Substitutions in an antibody Fv designed against GlnB-like protein 1

The target is nitrogen fixation nifHD region GlnB-like protein 1 from Methanothermobacter marburgensis.

Target sequence: MKMIRAIIRPEKSEEVADALDDAGFPALTKIDVIGRGKQKGIRFDEIYYDEIPKTMMLIVVDDADAERVVLVISESGYTGKIGDGKIFISPVENAYTVRTREEGL

Starting Fv, numbered sequentially along each chain: VH: QVQLVQSGAEVKKPGSSVKVSCKASGYGFQYYAISWVRQAPGQGLEYLGIIAIENGYTNYNEKFKGRVTITADKSTSTAYMELSSLRSEDTAVYYCARNYQAKDKIRITADVWGQGTMVTVSS VL: DVVMTQSPLSLPVTLGQPASISCRSSQSLVDSQGRTLLYWFQQRPGQSPRRLIYKASKRDSGVPDRFSGSGSGTDFTLKISRVEAEDVGVYYCMQGIQLTVTFGQGTKLEIK

Predicted starting complex, target first:
Amino acid sequence: MKMIRAIIRPEKSEEVADALDDAGFPALTKIDVIGRGKQKGIRFDEIYYDEIPKTMMLIVVDDADAERVVLVISESGYTGKIGDGKIFISPVENAYTVRTREEGL
Amino acid sequence: QVQLVQSGAEVKKPGSSVKVSCKASGYGFQYYAISWVRQAPGQGLEYLGIIAIENGYTNYNEKFKGRVTITADKSTSTAYMELSSLRSEDTAVYYCARNYQAKDKIRITADVWGQGTMVTVSS
Amino acid sequence: DVVMTQSPLSLPVTLGQPASISCRSSQSLVDSQGRTLLYWFQQRPGQSPRRLIYKASKRDSGVPDRFSGSGSGTDFTLKISRVEAEDVGVYYCMQGIQLTVTFGQGTKLEIK
């Protein structure tokens, strides 16, 4: 299993979620976050880093589906401008359904 | 930029076959489906069929079953539609369109369309 | 097959005025998960279709906010709040509840 954490533009959140649903991945968690990018600003002759609202989408899928999900997110979240976000992939050892206590997805 | 580019216009005689290509770029071709829709001059839109690229599953509109064959080549990111036993009524613009393929089923969404291929069937 | 019926088939509109297109299906377009599988397409003269609205009410990226979709079950409406010259073309509804998708007959929008 892979965990996919996608940090995307909040205004693209609905479009990305719908694309994932259409691709067969309706289960996801959205988290409101504050991101600080590599870009620097200048204010009153001091360097500072801008912090901006982002949406993080958290999705756990089988290994075989990870590439498909990454492509769906990157494509549906795309504007071509700086700040489109980043997608992180990490392994997941196991998952348990709270209601049924069953292992796996 | 997601793009579907179709082959050029064709003129065919009745009883022959036509094969239209649809080359995809800018997305993960193997994780989507390609559907085919036609439009006769001055008429509406008519679904022909679909192919799920990853596993090759096809579904055809019953009206065209037996005459239409849809295939794909993953290595060239190209889908094909072949229509056999052509009649003058098959004169139309043929479109390909992209659809999402869900893990357990195809979902027809037609979110990106090719430019269309005019096929004229005349004696 | 699900029958999709549009009205009107011809819609002359004055620039800047609203337009409304109706689409009715022969059966419910709501799936077992509560999604409404109704789509709207615009076909400008000489162009391929372009998707405007998916899942009855959601605008695609790059579609102006003067376009809106509404409805449920079997009755759906596409509205244009203020018609612009670029909106000329034919509008189609499509059902996605069955693999053999079907389209409405089309509504030709013209400027009077």

All structures and binding effects described here are model predictions, and experiments might show something different.

Step 1 combines VH Y31E, VH Q101W and VL Y54K, and predicted binding is reduced. In the starting design, VH Y31 hydrogen-bonds to target E67 and lies against target R68 and L71, VH Q101 has a backbone hydrogen bond with target R68, and VL Y54 hydrogen-bonds to target D18. The variant cannot be placed reliably on the target, so its contacts are unknown. A glutamate beside target E67 could be repelled, but the substitutions cannot be judged separately. The starting design remains the parent.

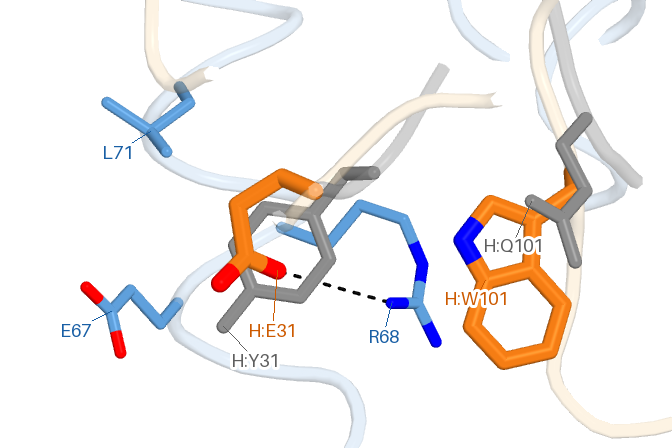
VH Y31E and Q101W with target E67, R68 and L71, showing old side chains in gray, new ones in orange and target residues in blue. These views use one predicted model apiece and draw its polar contacts as dashes; some don't hold up in repeat predictions, and the text doesn't count them.

Step 2 introduces VH Q101V, K105E and I108L, all in CDR-H3. Computed binding goes up sharply, and this design becomes the parent. VH 101 exchanges its backbone hydrogen bond with target R68 for light contact with target D22 and A23, while VH 105 and 108 have no lasting target contact before or after. Salt bridges from VH K103 to target D65 and from VH R107 to target D22 disappear, and VH D111 now sits near the similarly charged target E75. These contacts do not explain the gain, which may reflect a change in the loop's preferred shape.

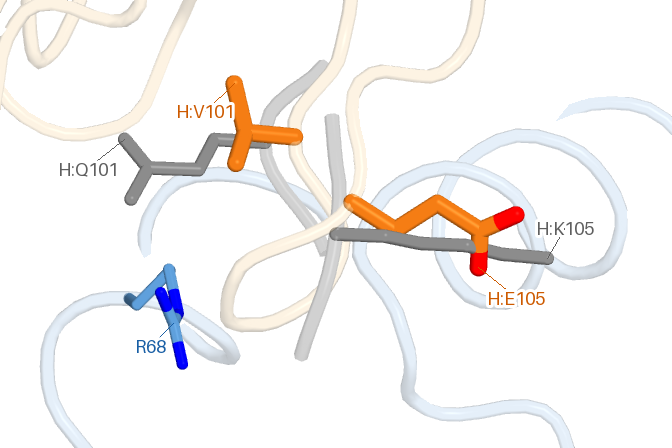
VH Q101V and K105E with target R68.

With VH Y100I, VH V101I and VL K55D in step 3, the predicted effect is strongly negative. The parent rests the ring of VH Y100 on target A19, D22 and A23, with VH V101 alongside, and VL K55 forms a salt bridge with target D22. No dependable complex emerges for the variant. Isoleucine may cover this helical patch less well than a flat ring, and aspartate at VL 55 would turn an attraction into a repulsion.

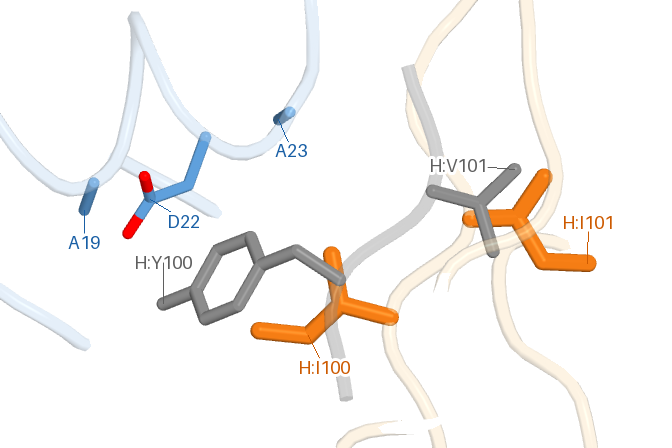
VH Y100I and V101I with target A19, D22 and A23.

Step 4 makes the single CDR-H3 substitution VH T109R, and predicted binding is essentially unchanged. Threonine only grazes target D22, whereas arginine lies against it and forms a salt bridge. Backbone hydrogen bonds also appear between VH V101 and target R68 and between VH R107 and target D22, while VH Y32 loses its hydrogen bond to target E75. Because VL K55 already pairs with target D22, another positive charge may add little. The parent is retained.

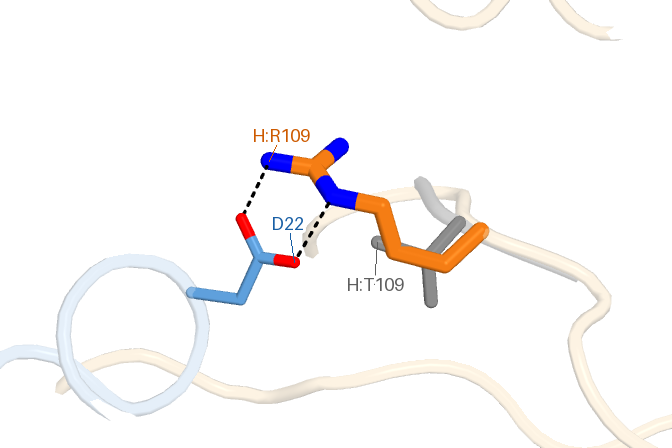
VH T109R with target D22.

In step 5, VH Y31Q in CDR-H1 sends computed binding far down. Tyrosine hydrogen-bonds to target E67 and spans target R68 and L71, but glutamine bonds to and rests against R68 alone. The hydrogen bond from VH Y32 to target E75 is also lost, and new CDR-H3 contacts, including a restored salt bridge from VH K103 to target D65, do not compensate. As the only substitution, it suggests that this site suits tyrosine's combination of a broad nonpolar face and a polar tip.

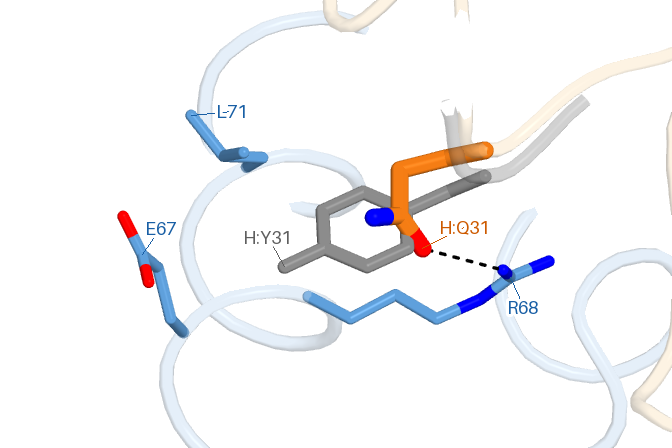
VH Y31Q with target E67, R68 and L71.

Step 6 joins the reversion VH V101Q to VH A110M and VL T100P. Predicted binding is slightly reduced. Like valine, glutamine at VH 101 makes only glancing contact with target D22 and A23, now extending to R68, and the other two positions have no stable target contact in either form. VH Y32 loses its hydrogen bond to target E75 and VL K58 its packing against target E14. Those losses may outweigh the easing of the like-charge contact between VH D111 and target E75.

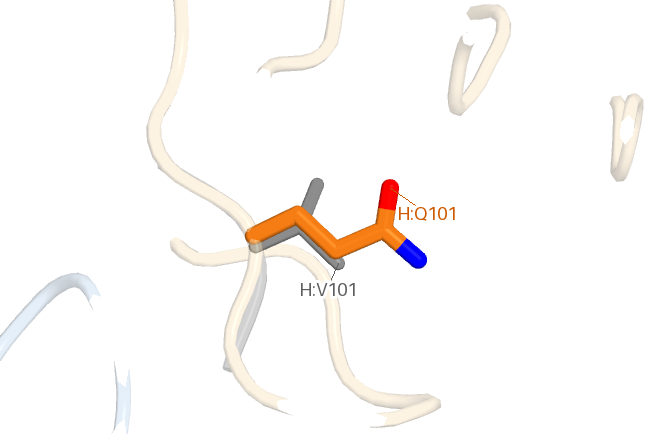
VH V101Q, with no target residue near enough to be drawn.

Step 7 tries VH A110M and VL T100P again, this time with VL Q33A. The predicted effect is slightly positive, and all three enter the parent. Alanine at VL 33 removes a marginal contact with target D21, and none of the new side chains engages the target steadily, so the contacts offer no clear cause. The difference from step 6 could come from keeping VH V101, from adding VL A33, or from both.

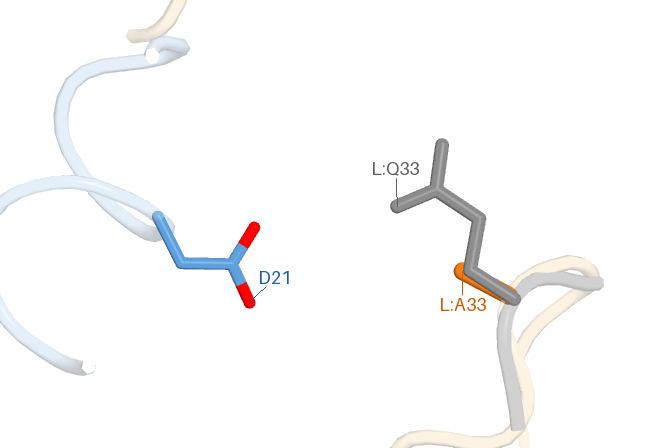
VL Q33A with target D21.

VH Y100K, VH A102S and VL R35K follow in step 8, and computed binding drops steeply. In the parent, VH Y100 covers target A19, D22 and A23, VH A102 skims target D22, A23 and G24, and VL R35 forms a salt bridge with target D21. The variant's binding mode is too uncertain to interpret. Lysine at VH 100 would complement the nearby acids in charge, but it may be a poor replacement for a ring lying over two alanines.

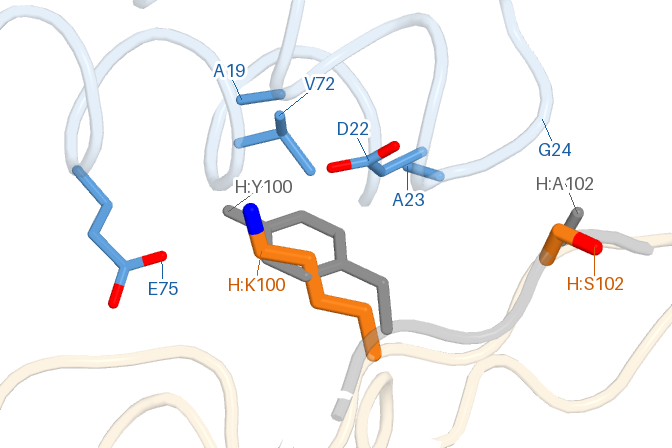
VH Y100K and A102S with target A19, D22, A23, G24, V72 and E75.

Step 9 tests VL R35Y alone in CDR-L1, and predicted binding is reduced. Tyrosine still reaches target D21, with packing and a hydrogen bond in place of the arginine's salt bridge. VL K55 also loses its salt bridge to that aspartate, although VL S61 gains a hydrogen bond to target K12. The likely lesson is that target D21 is better served by a charged partner than by a neutral hydrogen-bond donor.

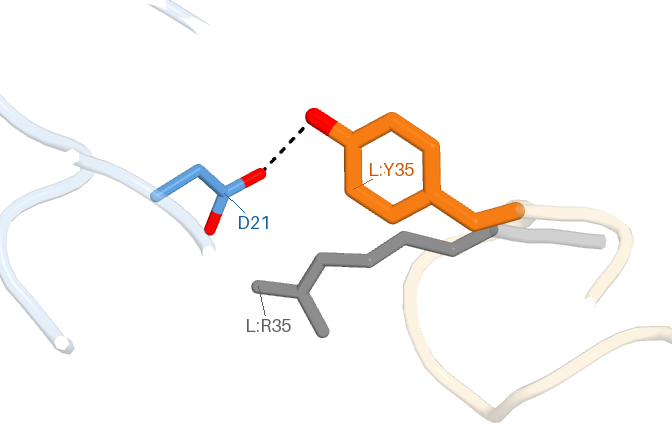
VL R35Y with target D21.

For VH Y31W, R98K and V101W in step 10, the predicted effect is negative. Tryptophan at VH 31 keeps contact with target R68 but gives up target E67 and L71. Lysine at VH 98 does not maintain the arginine's salt bridge to target E75, perhaps because its reach is shorter, and tryptophan at VH 101 stays as peripheral as valine. VH Y27, G28 and Y32 gain contacts with target E75 as VH V2 loses its own, and VL K55 parts from target D21. The losses at VH 31 and 98 are both plausible causes, though neither is isolated.

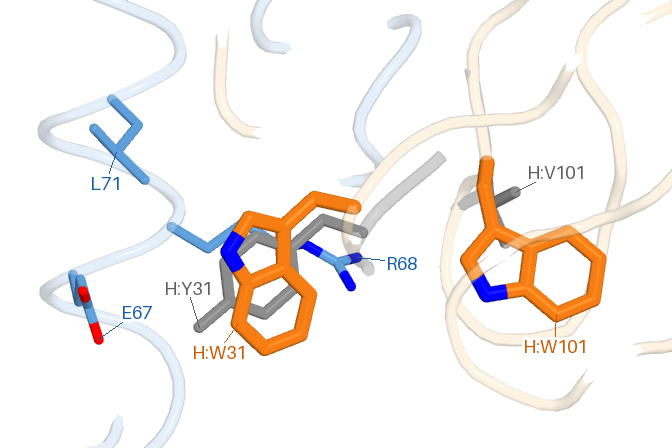
VH Y31W and V101W with target E67, R68 and L71.

Step 11, VH Q30E in CDR-H1, leaves computed binding about level. Glutamine makes only faint contact with target E67, and glutamate has no persistent partner. The salt bridge from VL K55 to target D21 is lost without an evident cost. VH 30 probably lies too near the edge of the interface for this change of charge to matter, and the substitution is not kept.

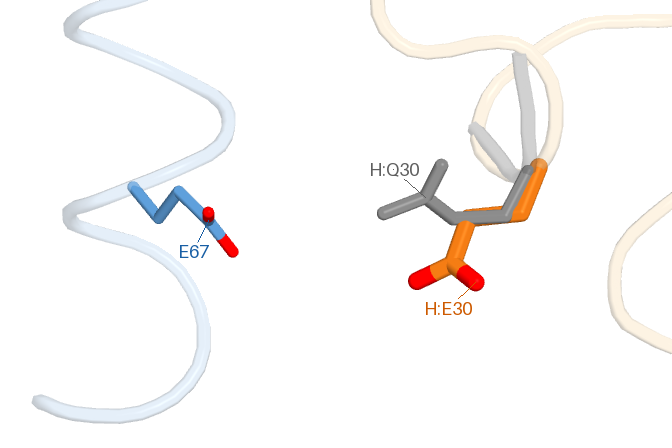
VH Q30E with target E67.

Step 12 makes VH D111G in CDR-H3. Predicted binding is improved, and the variant becomes the parent. Aspartate holds a negative charge close to target E75, the salt-bridge partner of VH R98. Glycine removes that charge and makes no regular contact of its own, while VL S61 gains a hydrogen bond to target K12. Relief of repulsion is the simplest interpretation, although glycine may also let the loop settle differently.

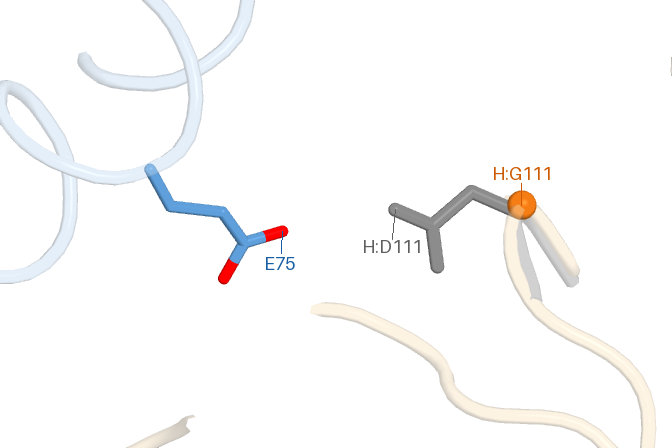
VH D111G with target E75.

Step 13 brings together VH E54S, Y100I and R107K, and predicted binding is greatly reduced. Serine at VH 54 loses a faint contact with target R68. Isoleucine at VH 100 still meets target D22 but no longer covers A19 and A23. Lysine at VH 107 also stays against target D22, without the arginine's hydrogen bond to the backbone of target D21. Elsewhere, VH Y31 gains packing against target E67 and VL K58 loses it against target E14. The uncovered alanines support the idea that VH 100 needs its ring, though the other substitutions may contribute.

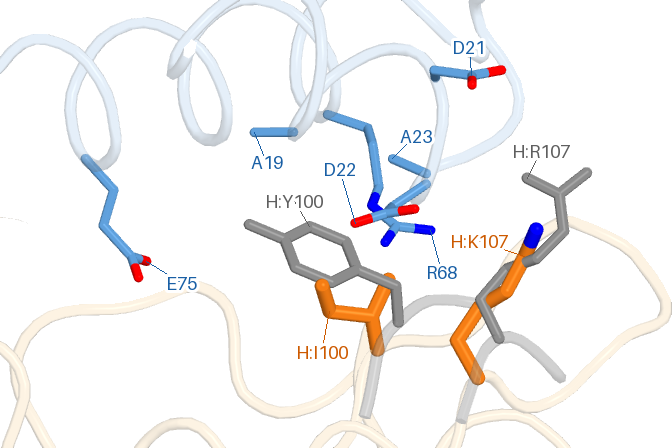
VH Y100I and R107K with target A19, D21, D22, A23, R68 and E75.

In step 14, VH G28W, VH Y100N and VL S61L have a large negative predicted effect. In the parent, VH G28 just reaches target L71, VH Y100 covers the patch around target A19 and A23, and VL S61 hydrogen-bonds to target K12. The variant has no well-defined placement, leaving only chemical arguments. Tryptophan may crowd the space beside glycine, asparagine offers less nonpolar surface than tyrosine, and leucine lacks the serine hydroxyl.

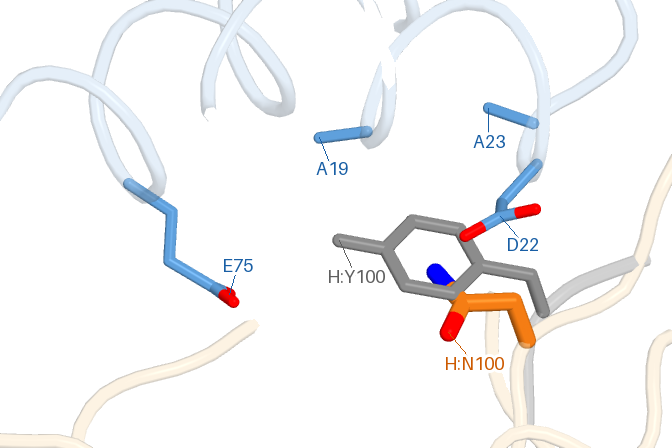
VH Y100N with target A19, D22, A23 and E75.

Step 15 introduces VH R107W, VH T109H and VL K55H, and computed binding goes down markedly. All three parent residues face the same acidic spot: VH R107 bonds to the backbone of target D21 and lies along D22, VH T109 brushes target D22, and VL K55 forms salt bridges with both aspartates. New contacts cannot be assigned with confidence. Since histidine is mostly uncharged at neutral pH, the variant loses two positive charges here, which may account for the decline.

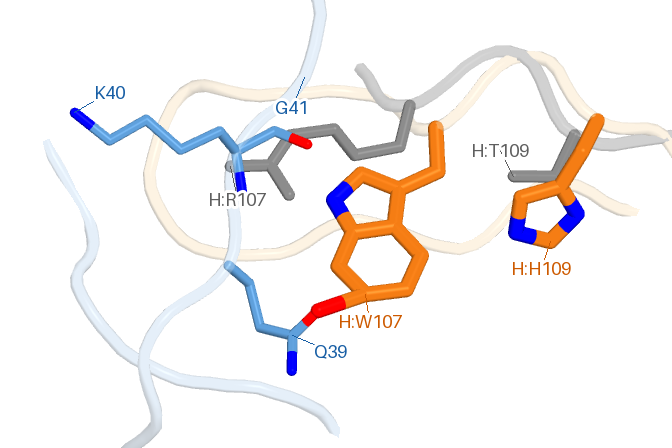
VH R107W and T109H with target Q39, K40 and G41, with the parent superimposed on the variant's pose.

With VH Y31K, Y32M and Y100I in step 16, predicted binding is again greatly reduced. The parent's tyrosines reach two helical stretches of the target, with VH Y31 at target E67, R68 and L71, VH Y32 loosely at target V72 and E75, and VH Y100 at target A19, D22 and A23. The modelled complex is unreliable, but removing aromatic surface from both stretches at once is a plausible cause. The parent stands.

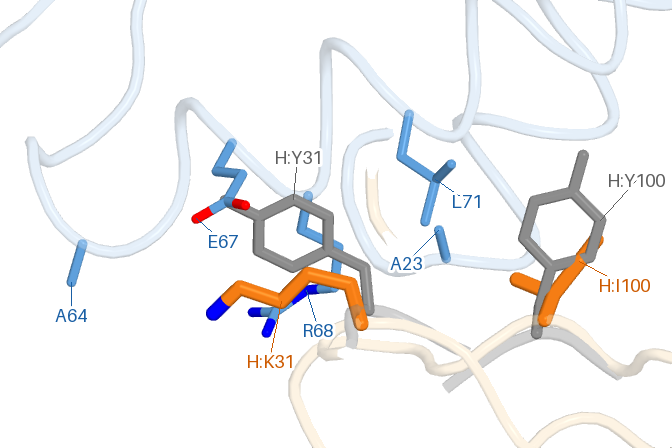
VH Y31K and Y100I with target A23, A64, E67, R68 and L71, with the parent superimposed on the variant's pose.

The best design overall comes from step 12, and its predicted binding is greatly improved over the start. It carries VH Q101V, K105E, I108L, A110M and D111G, together with VL Q33A and T100P.

Final Fv: VH: QVQLVQSGAEVKKPGSSVKVSCKASGYGFQYYAISWVRQAPGQGLEYLGIIAIENGYTNYNEKFKGRVTITADKSTSTAYMELSSLRSEDTAVYYCARNYVAKDEIRLTMGVWGQGTMVTVSS VL: DVVMTQSPLSLPVTLGQPASISCRSSQSLVDSAGRTLLYWFQQRPGQSPRRLIYKASKRDSGVPDRFSGSGSGTDFTLKISRVEAEDVGVYYCMQGIQLPVTFGQGTKLEIK

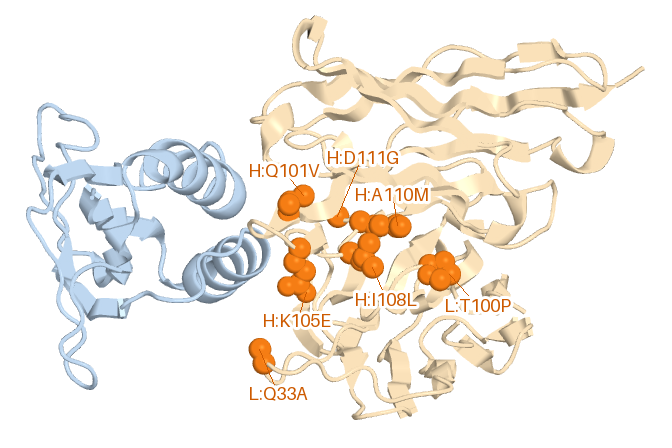
The final complex, with the target in pale blue, the binder in pale orange and side chains that differ from the start as orange spheres.

Against this acidic, mostly helical surface, the predictions favor two tyrosines supported by positive charges. VH Y31 supplies a ring for target R68 and L71 and a hydrogen bond for target E67, while VH Y100 covers target A19, D22 and A23. Every variant lacking either has reduced predicted binding, although VH Y100 is never replaced alone. The favored charge pairs are VH R98 with target E75, VL R35 with target D21, VL K55 with target D21 and D22, and VL K58 with target E14 and D18. Of these, only VL R35 is tested singly. Hydrogen bonds from VH R107 to the target D21 backbone, VL Y54 to target D18 and VL S61 to target K12, along with VH V2 resting on target E75, complete the modelled interface.

The predictions disfavor replacing the two tyrosines, neutralizing the partners of target D21 and D22, or leaving an acid at VH 111 beside target E75, where glycine does better. An extra arginine facing target D22 brings no computed benefit. The predicted gains come from preserving the main contacts, removing a like charge and varying nearby residues, chiefly in CDR-H3, that have little direct contact with the target.